Target, mouse ubiquitin-like protein 3: MSSHVPADMINLRLILVSGKTKEFLFSPNDSASDIAKHVYDNWPMDWEEEQVSSPNILRLIYQGRFLHGNVTLGALKLPFGKTTVMHLVARETLPEPNSQGQRNREKTGESNCC

Starting antibody Fv: VH: EVQLVESGAEVKKPGSSVKVSCKASGYNFKNHAIHWVRQAPGQGLEWMGGIFPLVDLQYYAQKFQGRVTITADESTSTAYMELSSLRSEDTAVYYCARLNDSDELDDDVWGQGTTVTVSS VL: QSALTQPASVSGSLGQSVTISCTGTSSDVGGYNYVSWYQQHPGKAPNLMIYETNRASGVSNRFSGSKSGNTASLTISGLQAEDEADYYCSSNATNTPWVFGGGTKLTVL

This is the structural model for those sequences.
């Protein structure tokens, strides 16, 4: 039997602002924040120009909404054995007075591409 | 302070088009979606569509597919909604809103509403 | 038509509690955590009160939201005159990221 998406796993194709794509396997129990962390920790080599400084600035867009960090793939009722497309974006983080703390400004490949 | 300010009221004839503007201020415009919601007199709220400026990605309610066009101009922090082939039932207040769809937000921001009247 | 069903009206006396229901399906209220509640006074834009189980910024703790199965509920305790308004629930649905209920007029007696 050739390899294929396990019957209890969900295949995501993530699309960057740059148009680059990559597929990742997740379980229904993985949340949007788990996905961002996993992609950050396993950042594809061909996405080097899009590297971000933290998983905390990554967001998923699906079916016309940003996904809240605690939303699981199971709650979205995504089909097993099929590819679901989402956009993965890095949001600009601006310093805010007296907010939850300042995040370091990240230098991304997008701003320095030549 | 975060604000969304919409263009002024419009009176239109059936078959024409209307384009409503929504100027945002007080936040990073491209980091958040702008949505359009309308409300006919004495009726409920109806989502029309939205735009994600960061990726230039639009979504439209199926009811309005083909008649509505939503755009954004990042240089002026302004979103636009154009509704074509107007009918009398399109008479409504049209709101733009930054709806709470991400973890950073603890509130919505709504424009003041634009009244569009379609009459012959 | 709204995919989310709300009672057309509810009423309660000053100081009492009232609950407004919002019933959908497993593909909207029952499927996602994005249920929100809006208050709208005449001539004003909607005002976010509850998103999921959280109160929006500056909203009194007299307002609370809950969800069980395909039904979300907004509970308003200690009713005050200014609570008299229209209330809308919202959720996402299949192929529609934002859907609103038909609205409920709350009358404070």
């Amino acid at each position: 039997m050739s390899s294929h998406v396990p019957a209890d796993m969900i295949n995501l194709r993530l699309i960057l602002v740059s148009g680059k794509t990559k597929e990742f396997l997740f379980s229904p129990n993985d949340s949007a924040s788990d996905i961002a962390k996993h992609v950050y920790d396993n950042w594809p080599m061909d996405w080097e120009e899009e590297q971000v400084s933290s998983p905390n600035i990554l967001r998923l867009i699906y079916q016309g909404r940003f996904l809240h960090g605690n939303v699981t793939l199971g709650a979205l009722k995504l089909p097993f054995g099929k590819t679901t497309v989402m956009h993965l974006v890095a949001r600009e983080t601006l310093p805010e007075p007296n907010s939850q703390g300042q995040r370091n400004r990240e230098k991304t490949g997008e701003s320095n591409c030549c | 302070e975060v604000q969304l300010v919409e263009s002024g009221a419009e009176v239109k004839k059936p078959g024409s088009s209307v384009k409503v503007s929504c100027k945002a201020s007080g936040y990073n415009f491209k980091n958040h979606a702008i949505h359009w919601v309308r409300q006919a007199p004495g009726q409920g709220l109806e989502w029309m569509g939205g735009i994600f400026p960061l990726v230039d990605l639009q979504y439209y309610a199926q009811k309005f597919q083909g008649r509505v066009t939503i755009t954004a101009d990042e240089s002026t922090s302004t979103a636009y909604m154009e509704l074509s082939s107007l009918r009398s039932e399109d008479t409504a207040v049209y709101y733009c809103a930054r709806l709470n769809d991400s973890d950073e937000l603890d509130d919505d921001v709504w424009g003041q509403g634009t009244t569009v009247t379609v009459s012959s | 038509q709204s995919a989310l069903t709300q009672p057309a009206s509810v009423s309660g006396s000053l100081g009492q509690s009232v609950t407004i229901s919002c019933t959908g399906t497993s593909s909207d209220v029952g499927g996602y955590n994005y249920v929100s509640w809006y208050q709208q006074h005449p001539g004003k834009a909607p005002n976010l009160m509850i998103y999921e189980t959280n109160r929006a910024s500056g909203v009194s703790n007299r307002f609370s939201g809950s969800k069980s199965g395909n039904t979300a509920s907004l509970t308003i305790s200690g009713l005050q005159a200014e609570d008299e308004a229209d209330y809308y629930c919202s959720s996402n649905a299949t192929n529609t990221p934002w859907v609103f209920g038909g609205g409920t007029k709350l009358t404070v007696l």

The site combines strand residues (R59, I61, H87, V89), a loop running from Q63 to T72, helix residues A75 and L76, and a second loop bearing R91. Antibody residues carry H: or L: for the heavy or light chain, target residues have no prefix, and numbering is sequential along each chain. All structures and binding outcomes here are computed predictions, not measurements.

## H:N31S + H:H32Y + L:N92F

What happens when H:N31S + H:H32Y + L:N92F alters CDR-H1 and CDR-L3 together? Predicted affinity increases, and this candidate becomes the working design. H:S31 keeps the backbone hydrogen bond to R91 but lets go of E92, while H:Y32 rests against R91 where histidine hydrogen-bonded. L:F92 retains R65 and reaches L76, a plausible hydrophobic benefit. The pose also shifts, and no single mutation can take the credit.

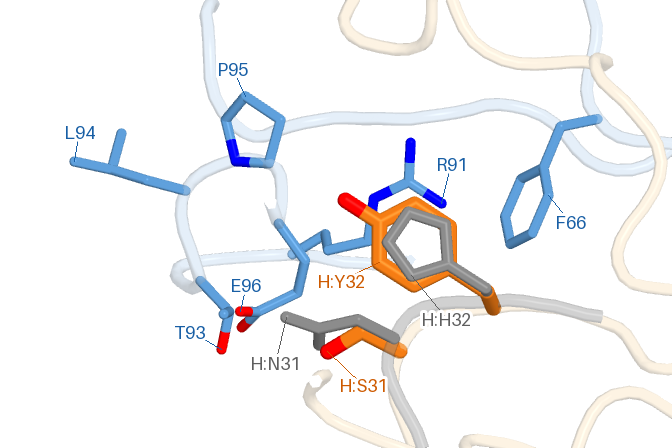
H:N31S + H:H32Y near R91 and T93, with the old binder overlaid on the new pose, old side chains gray, new ones orange and target residues blue. These views use one predicted model apiece and draw its polar contacts as dashes; the discussion ignores those that don't recur across predictions.

## L:P97W

How does a large aromatic fare in CDR-L3, with L:P97W? It brings a predicted loss. Proline lies along Q63, G64 and R65, its backbone hydrogen-bonded to R65. Tryptophan bonds to the Q63 backbone but gives up R65, suggesting that this turn prefers the compact ring.

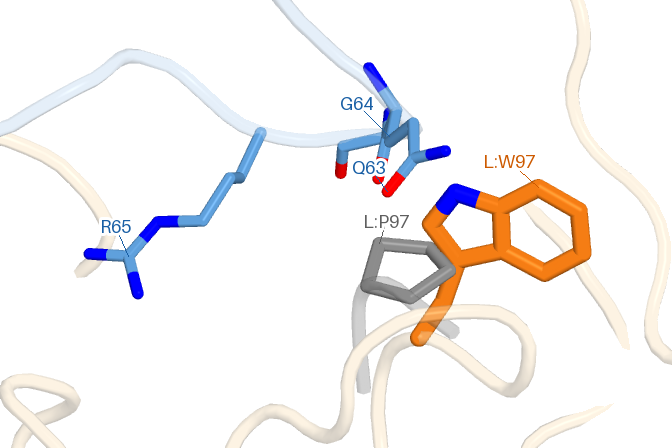
L:P97W beside Q63, G64 and R65.

## H:D101F

And if H:D101F swaps a CDR-H3 charge for a ring? Predicted affinity decreases. Aspartate touches F66 and hydrogen-bonds to its backbone. Phenylalanine contacts R65 and F66 and makes a backbone bond to H68, but its side chain cannot hydrogen-bond. H:F52 also loses G64 and R65 in the shifted pose, which may add to the cost.

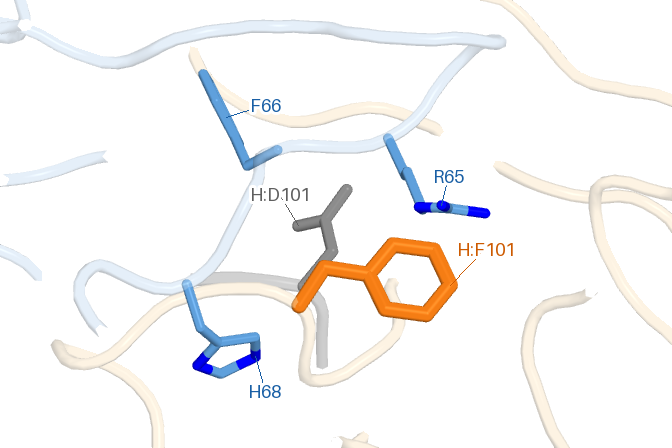
H:D101F with R65, F66 and H68.

## H:V55L + H:N100D + L:F92Y

What comes of H:V55L + H:N100D + L:F92Y, spread over three loops? The result is a predicted loss. In CDR-H2, H:L55 trades V17 for H87. In CDR-H3, H:D100 bonds to H68 through its side chain instead of its backbone. L:Y92 adds hydrogen bonds to R65, H68 and the F66 backbone. These look attractive, but H:F52 again loses G64 and R65, so the rearrangement may outweigh them.

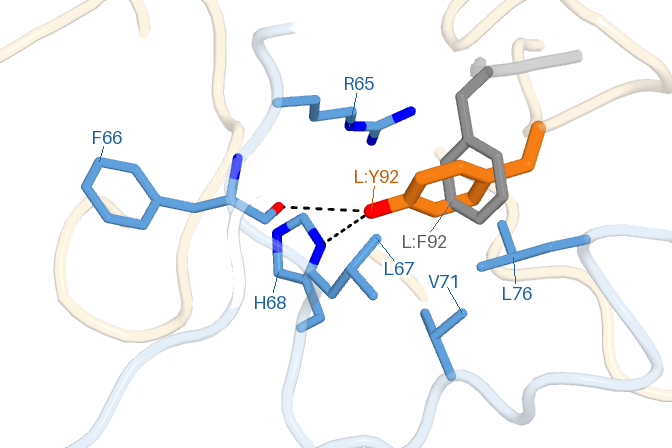
L:F92Y among R65, F66, H68 and L76.

## H:Y32H + H:N100L + L:F92Y

Does that tyrosine behave differently within H:Y32H + H:N100L + L:F92Y? Predicted affinity decreases sharply. H:H32 meets E96 instead of R91, and H:L100 only grazes H68, losing the backbone bond. L:Y92 keeps R65 and L76 and bonds to Q63. Both candidates with this tyrosine fall behind, though neither isolates its effect.

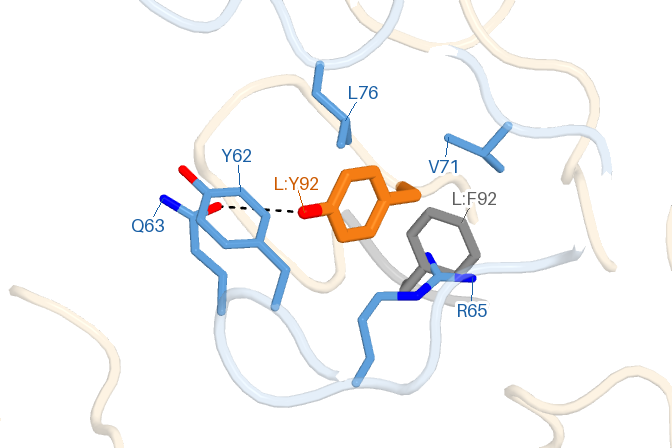
L:F92Y with Q63, R65 and L76.

## H:L57T + L:P97L

What if H:L57T + L:P97L removes a leucine from CDR-H2 and adds one to CDR-L3? A predicted loss follows. H:T57 scarcely reaches H87, which leucine leaned against, and L:L97 keeps Q63 but loses G64 and R65. The antibody adopts a different pose, so these local explanations are tentative.

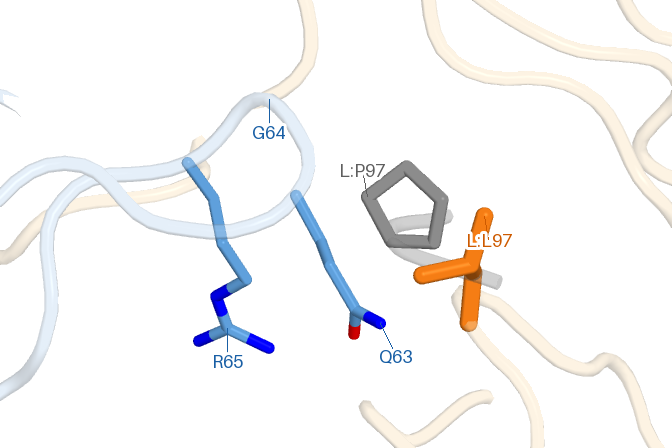
L:P97L near Q63, G64 and R65.

## H:D108A + L:P97Q

Where does H:D108A + L:P97Q take the design? Toward lower predicted affinity. In CDR-H3, H:D108 had a backbone bond to R103, whereas alanine has no lasting contact. L:Q97 leaves the Q63–R65 turn altogether. Every replacement for this proline has lost R65, consistent with its ring holding the backbone in place for bonding.

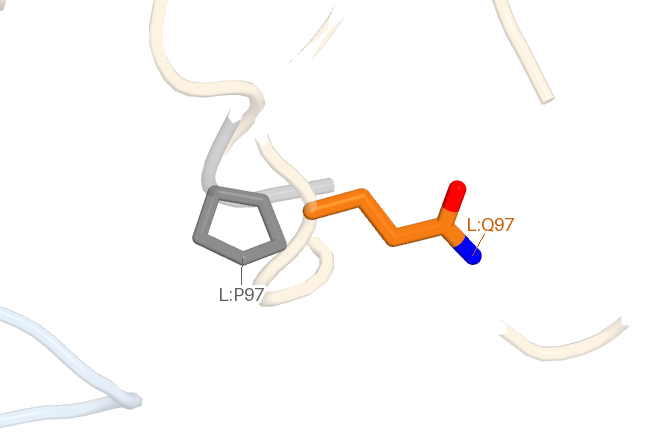
L:P97Q, with the old binder overlaid on the new pose and no target residue near enough to draw.

## H:L105P

Does a proline in CDR-H3, H:L105P, make a difference? It gives a slight predicted gain and joins the working design. Neither residue holds steady contact with the target, so the effect is probably indirect, perhaps through loop shape. As the pose shifts, H:D101 gains a salt bridge to R91 and loses its bond to the F66 backbone, while H:S31 and H:S102 lose their bonds to R91.

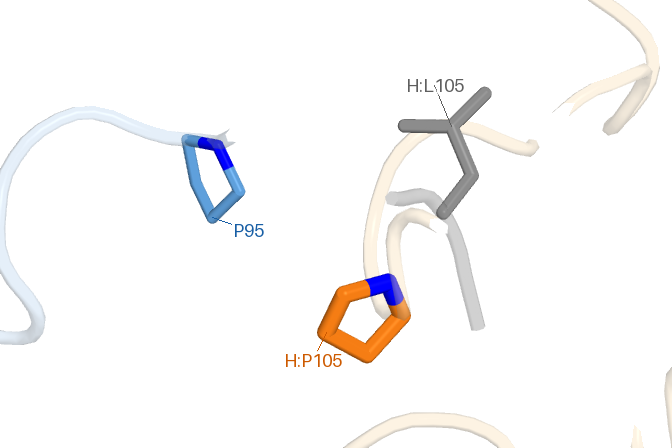
H:L105P with target residue P95.

## L:T94M

What does the longer side chain of L:T94M do in CDR-L3? Predicted affinity decreases. Threonine only brushes K77, whereas methionine lies against it, and H:E104 gains salt bridges to R59 and R103. The contacts do not explain this result.

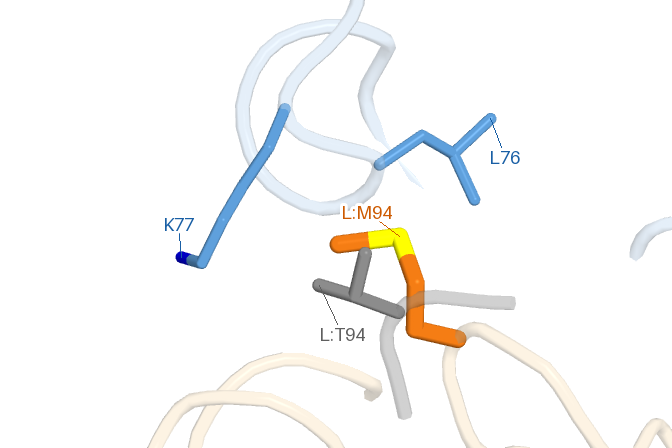
L:T94M beside L76 and K77.

## H:L54W + L:G30L + L:Y34L

How about the hydrophobic mutations H:L54W + L:G30L + L:Y34L in CDR-H2 and CDR-L1? Together they produce a predicted loss. H:W54 leaves V89 for F66, A90, R91 and E92. L:L30 reaches A75, L76 and K77, which glycine did not, and L:L34 meets R65, H68 and V71 where tyrosine made only glancing contact. Meanwhile H:D101 loses F66 and its R91 salt bridge, possibly a greater cost than the added packing repays.

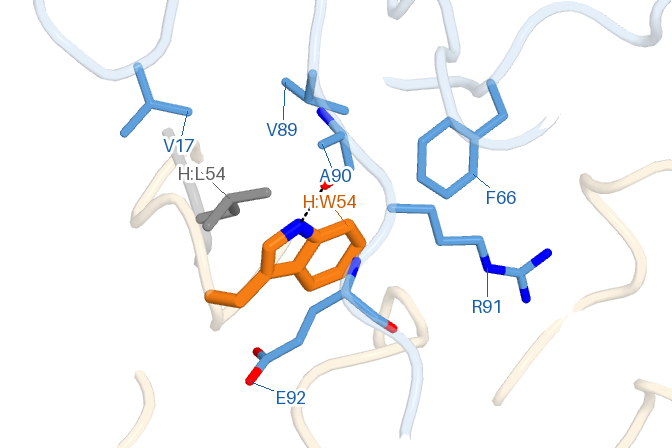
H:L54W among F66, V89, R91 and E92.

## H:L57K + H:S102Q + L:E52Y

Which way does H:L57K + H:S102Q + L:E52Y tip the balance? Predicted affinity decreases slightly. H:K57 still touches H87. H:Q102 keeps serine's backbone bond to H68 and adds bonds to the F66 and H68 backbones. In CDR-L2, L:Y52 engages R65 and H68 where glutamate had no steady partner. Losing the H:D101 salt bridge to R91 may offset these additions.

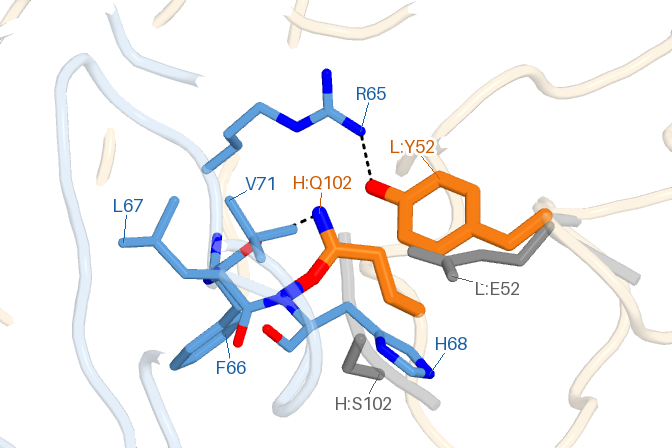
H:S102Q + L:E52Y near R65, F66 and H68, with the old binder overlaid on the new pose.

## H:L57A + H:P105I + L:N54T

What should we expect from H:L57A + H:P105I + L:N54T? This candidate shows a predicted loss. The short H:A57 gives up H87, while the other two positions lack steady contacts before and after. The H:D101 salt bridge to R91, which arrived with the proline, disappears too, so either lost packing or altered loop shape could be responsible.

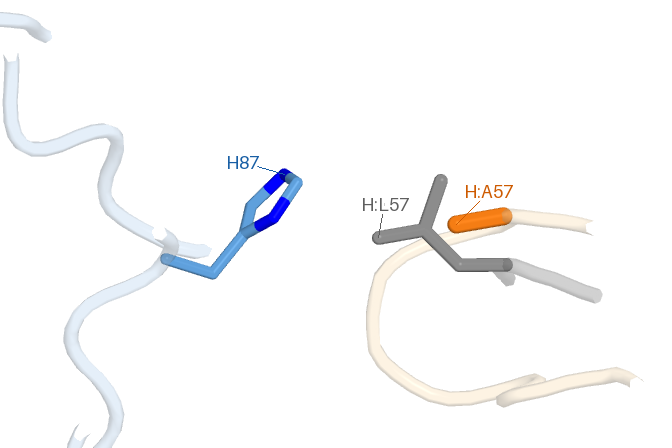
H:L57A with target residue H87.

## H:Y32Q + H:E104V + L:N95T

And H:Y32Q + H:E104V + L:N95T? The predicted loss is large. H:Q32 hardly meets R91, where tyrosine offered a flat face suited to arginine. H:V104 touches P95 instead of L94, and L:T95 loses a faint contact with Q63. Removing a ring and a negative charge near an arginine-rich patch is a plausible cause, although their effects cannot be separated.

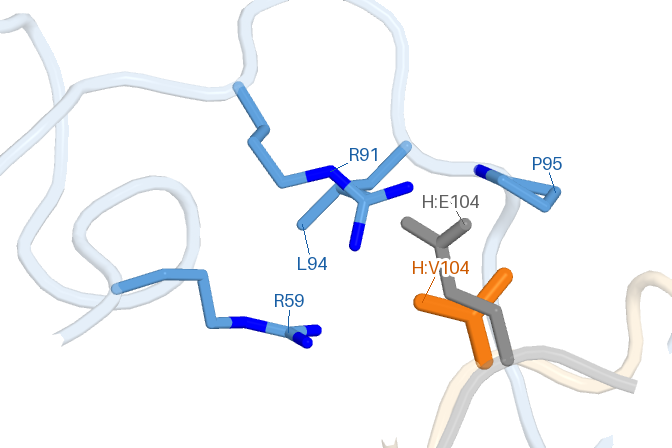
H:E104V near R59, R91, L94 and P95, with the old binder overlaid on the new pose.

## H:V55I + L:N54T

How much changes with H:V55I + L:N54T? Predicted affinity increases greatly, and both mutations enter the working design. Isoleucine contacts I61 and H87 as valine did, and its extra carbon may fill that surface better. L:T54, like asparagine, has no steady partner. In the shifted pose, H:N100 bonds to H68 and H:L57 releases H87. The isoleucine is the likelier contributor, but it is never tested alone.

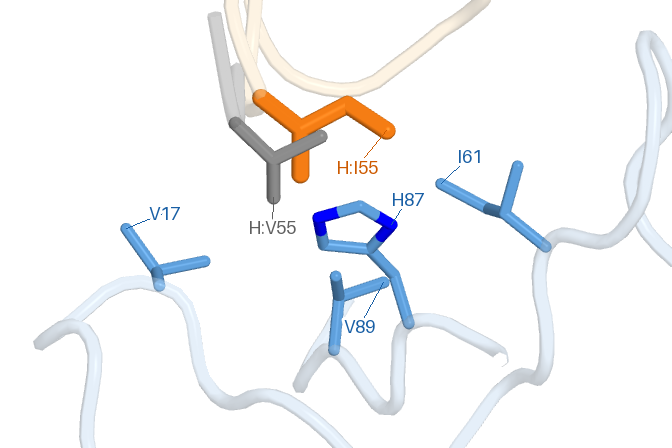
H:V55I among V17, I61, H87 and V89.

## H:D103H

What follows when H:D103H puts histidine in CDR-H3? Predicted affinity decreases. Aspartate nestles against G69 and N70 and hydrogen-bonds to their backbones. Histidine keeps only G69, and H:N100 loses its bonds to H68. A small carboxylate seems better matched to this stretch of backbone.

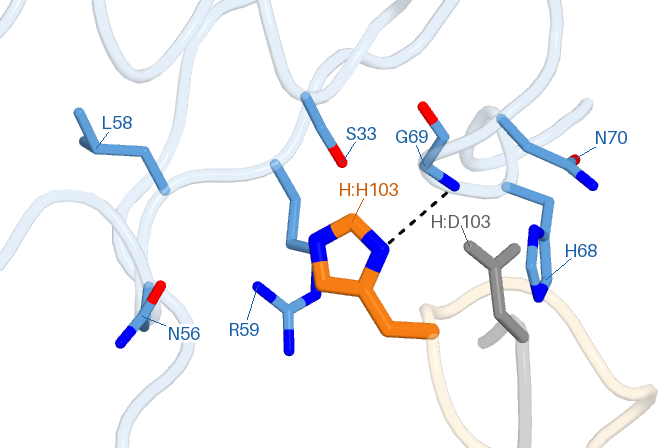
H:D103H beside H68, G69 and N70.

## What the target asks of a binder

The best design overall carries H:N31S + H:H32Y + H:V55I + H:L105P + L:N54T + L:N92F, a large predicted gain over the start.

Its sequence: VH: EVQLVESGAEVKKPGSSVKVSCKASGYNFKSYAIHWVRQAPGQGLEWMGGIFPLIDLQYYAQKFQGRVTITADESTSTAYMELSSLRSEDTAVYYCARLNDSDEPDDDVWGQGTTVTVSS VL: QSALTQPASVSGSLGQSVTISCTGTSSDVGGYNYVSWYQQHPGKAPNLMIYETTRASGVSNRFSGSKSGNTASLTISGLQAEDEADYYCSSFATNTPWVFGGGTKLTVL

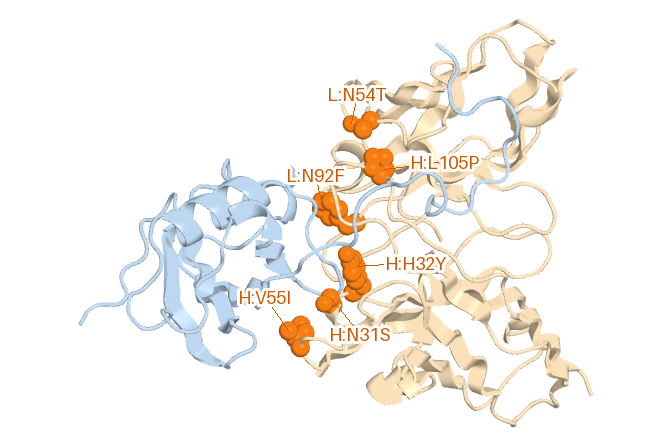
The whole final complex, with the target pale blue, the binder pale orange and side chains that differ from the start as orange spheres.

The predictions favor a hydrophobic CDR-H2, with H:F52 against I61 and F66, H:L54 against V17 and V89, and H:I55 against I61 and H87. They also favor aromatic rings at H:Y32, beside R91, and L:F92, between R65 and L76, although the evidence for these choices comes from modelled contacts and combined mutations.

Single mutations give firmer support to three residues: proline at L:P97 for the Q63–R65 turn, aspartate at H:D101, which ends up pairing with R59 and R91, and aspartate at H:D103 for the G69–N70 backbone. Nearby, polar H:N100 bonds to H68, and H:P105 offers a small, probably indirect benefit.

The predictions disfavor replacing L:P97, putting rings in place of those aspartates, and adding bulk merely to touch more surface. On this target, new contacts often come at the expense of existing ones elsewhere.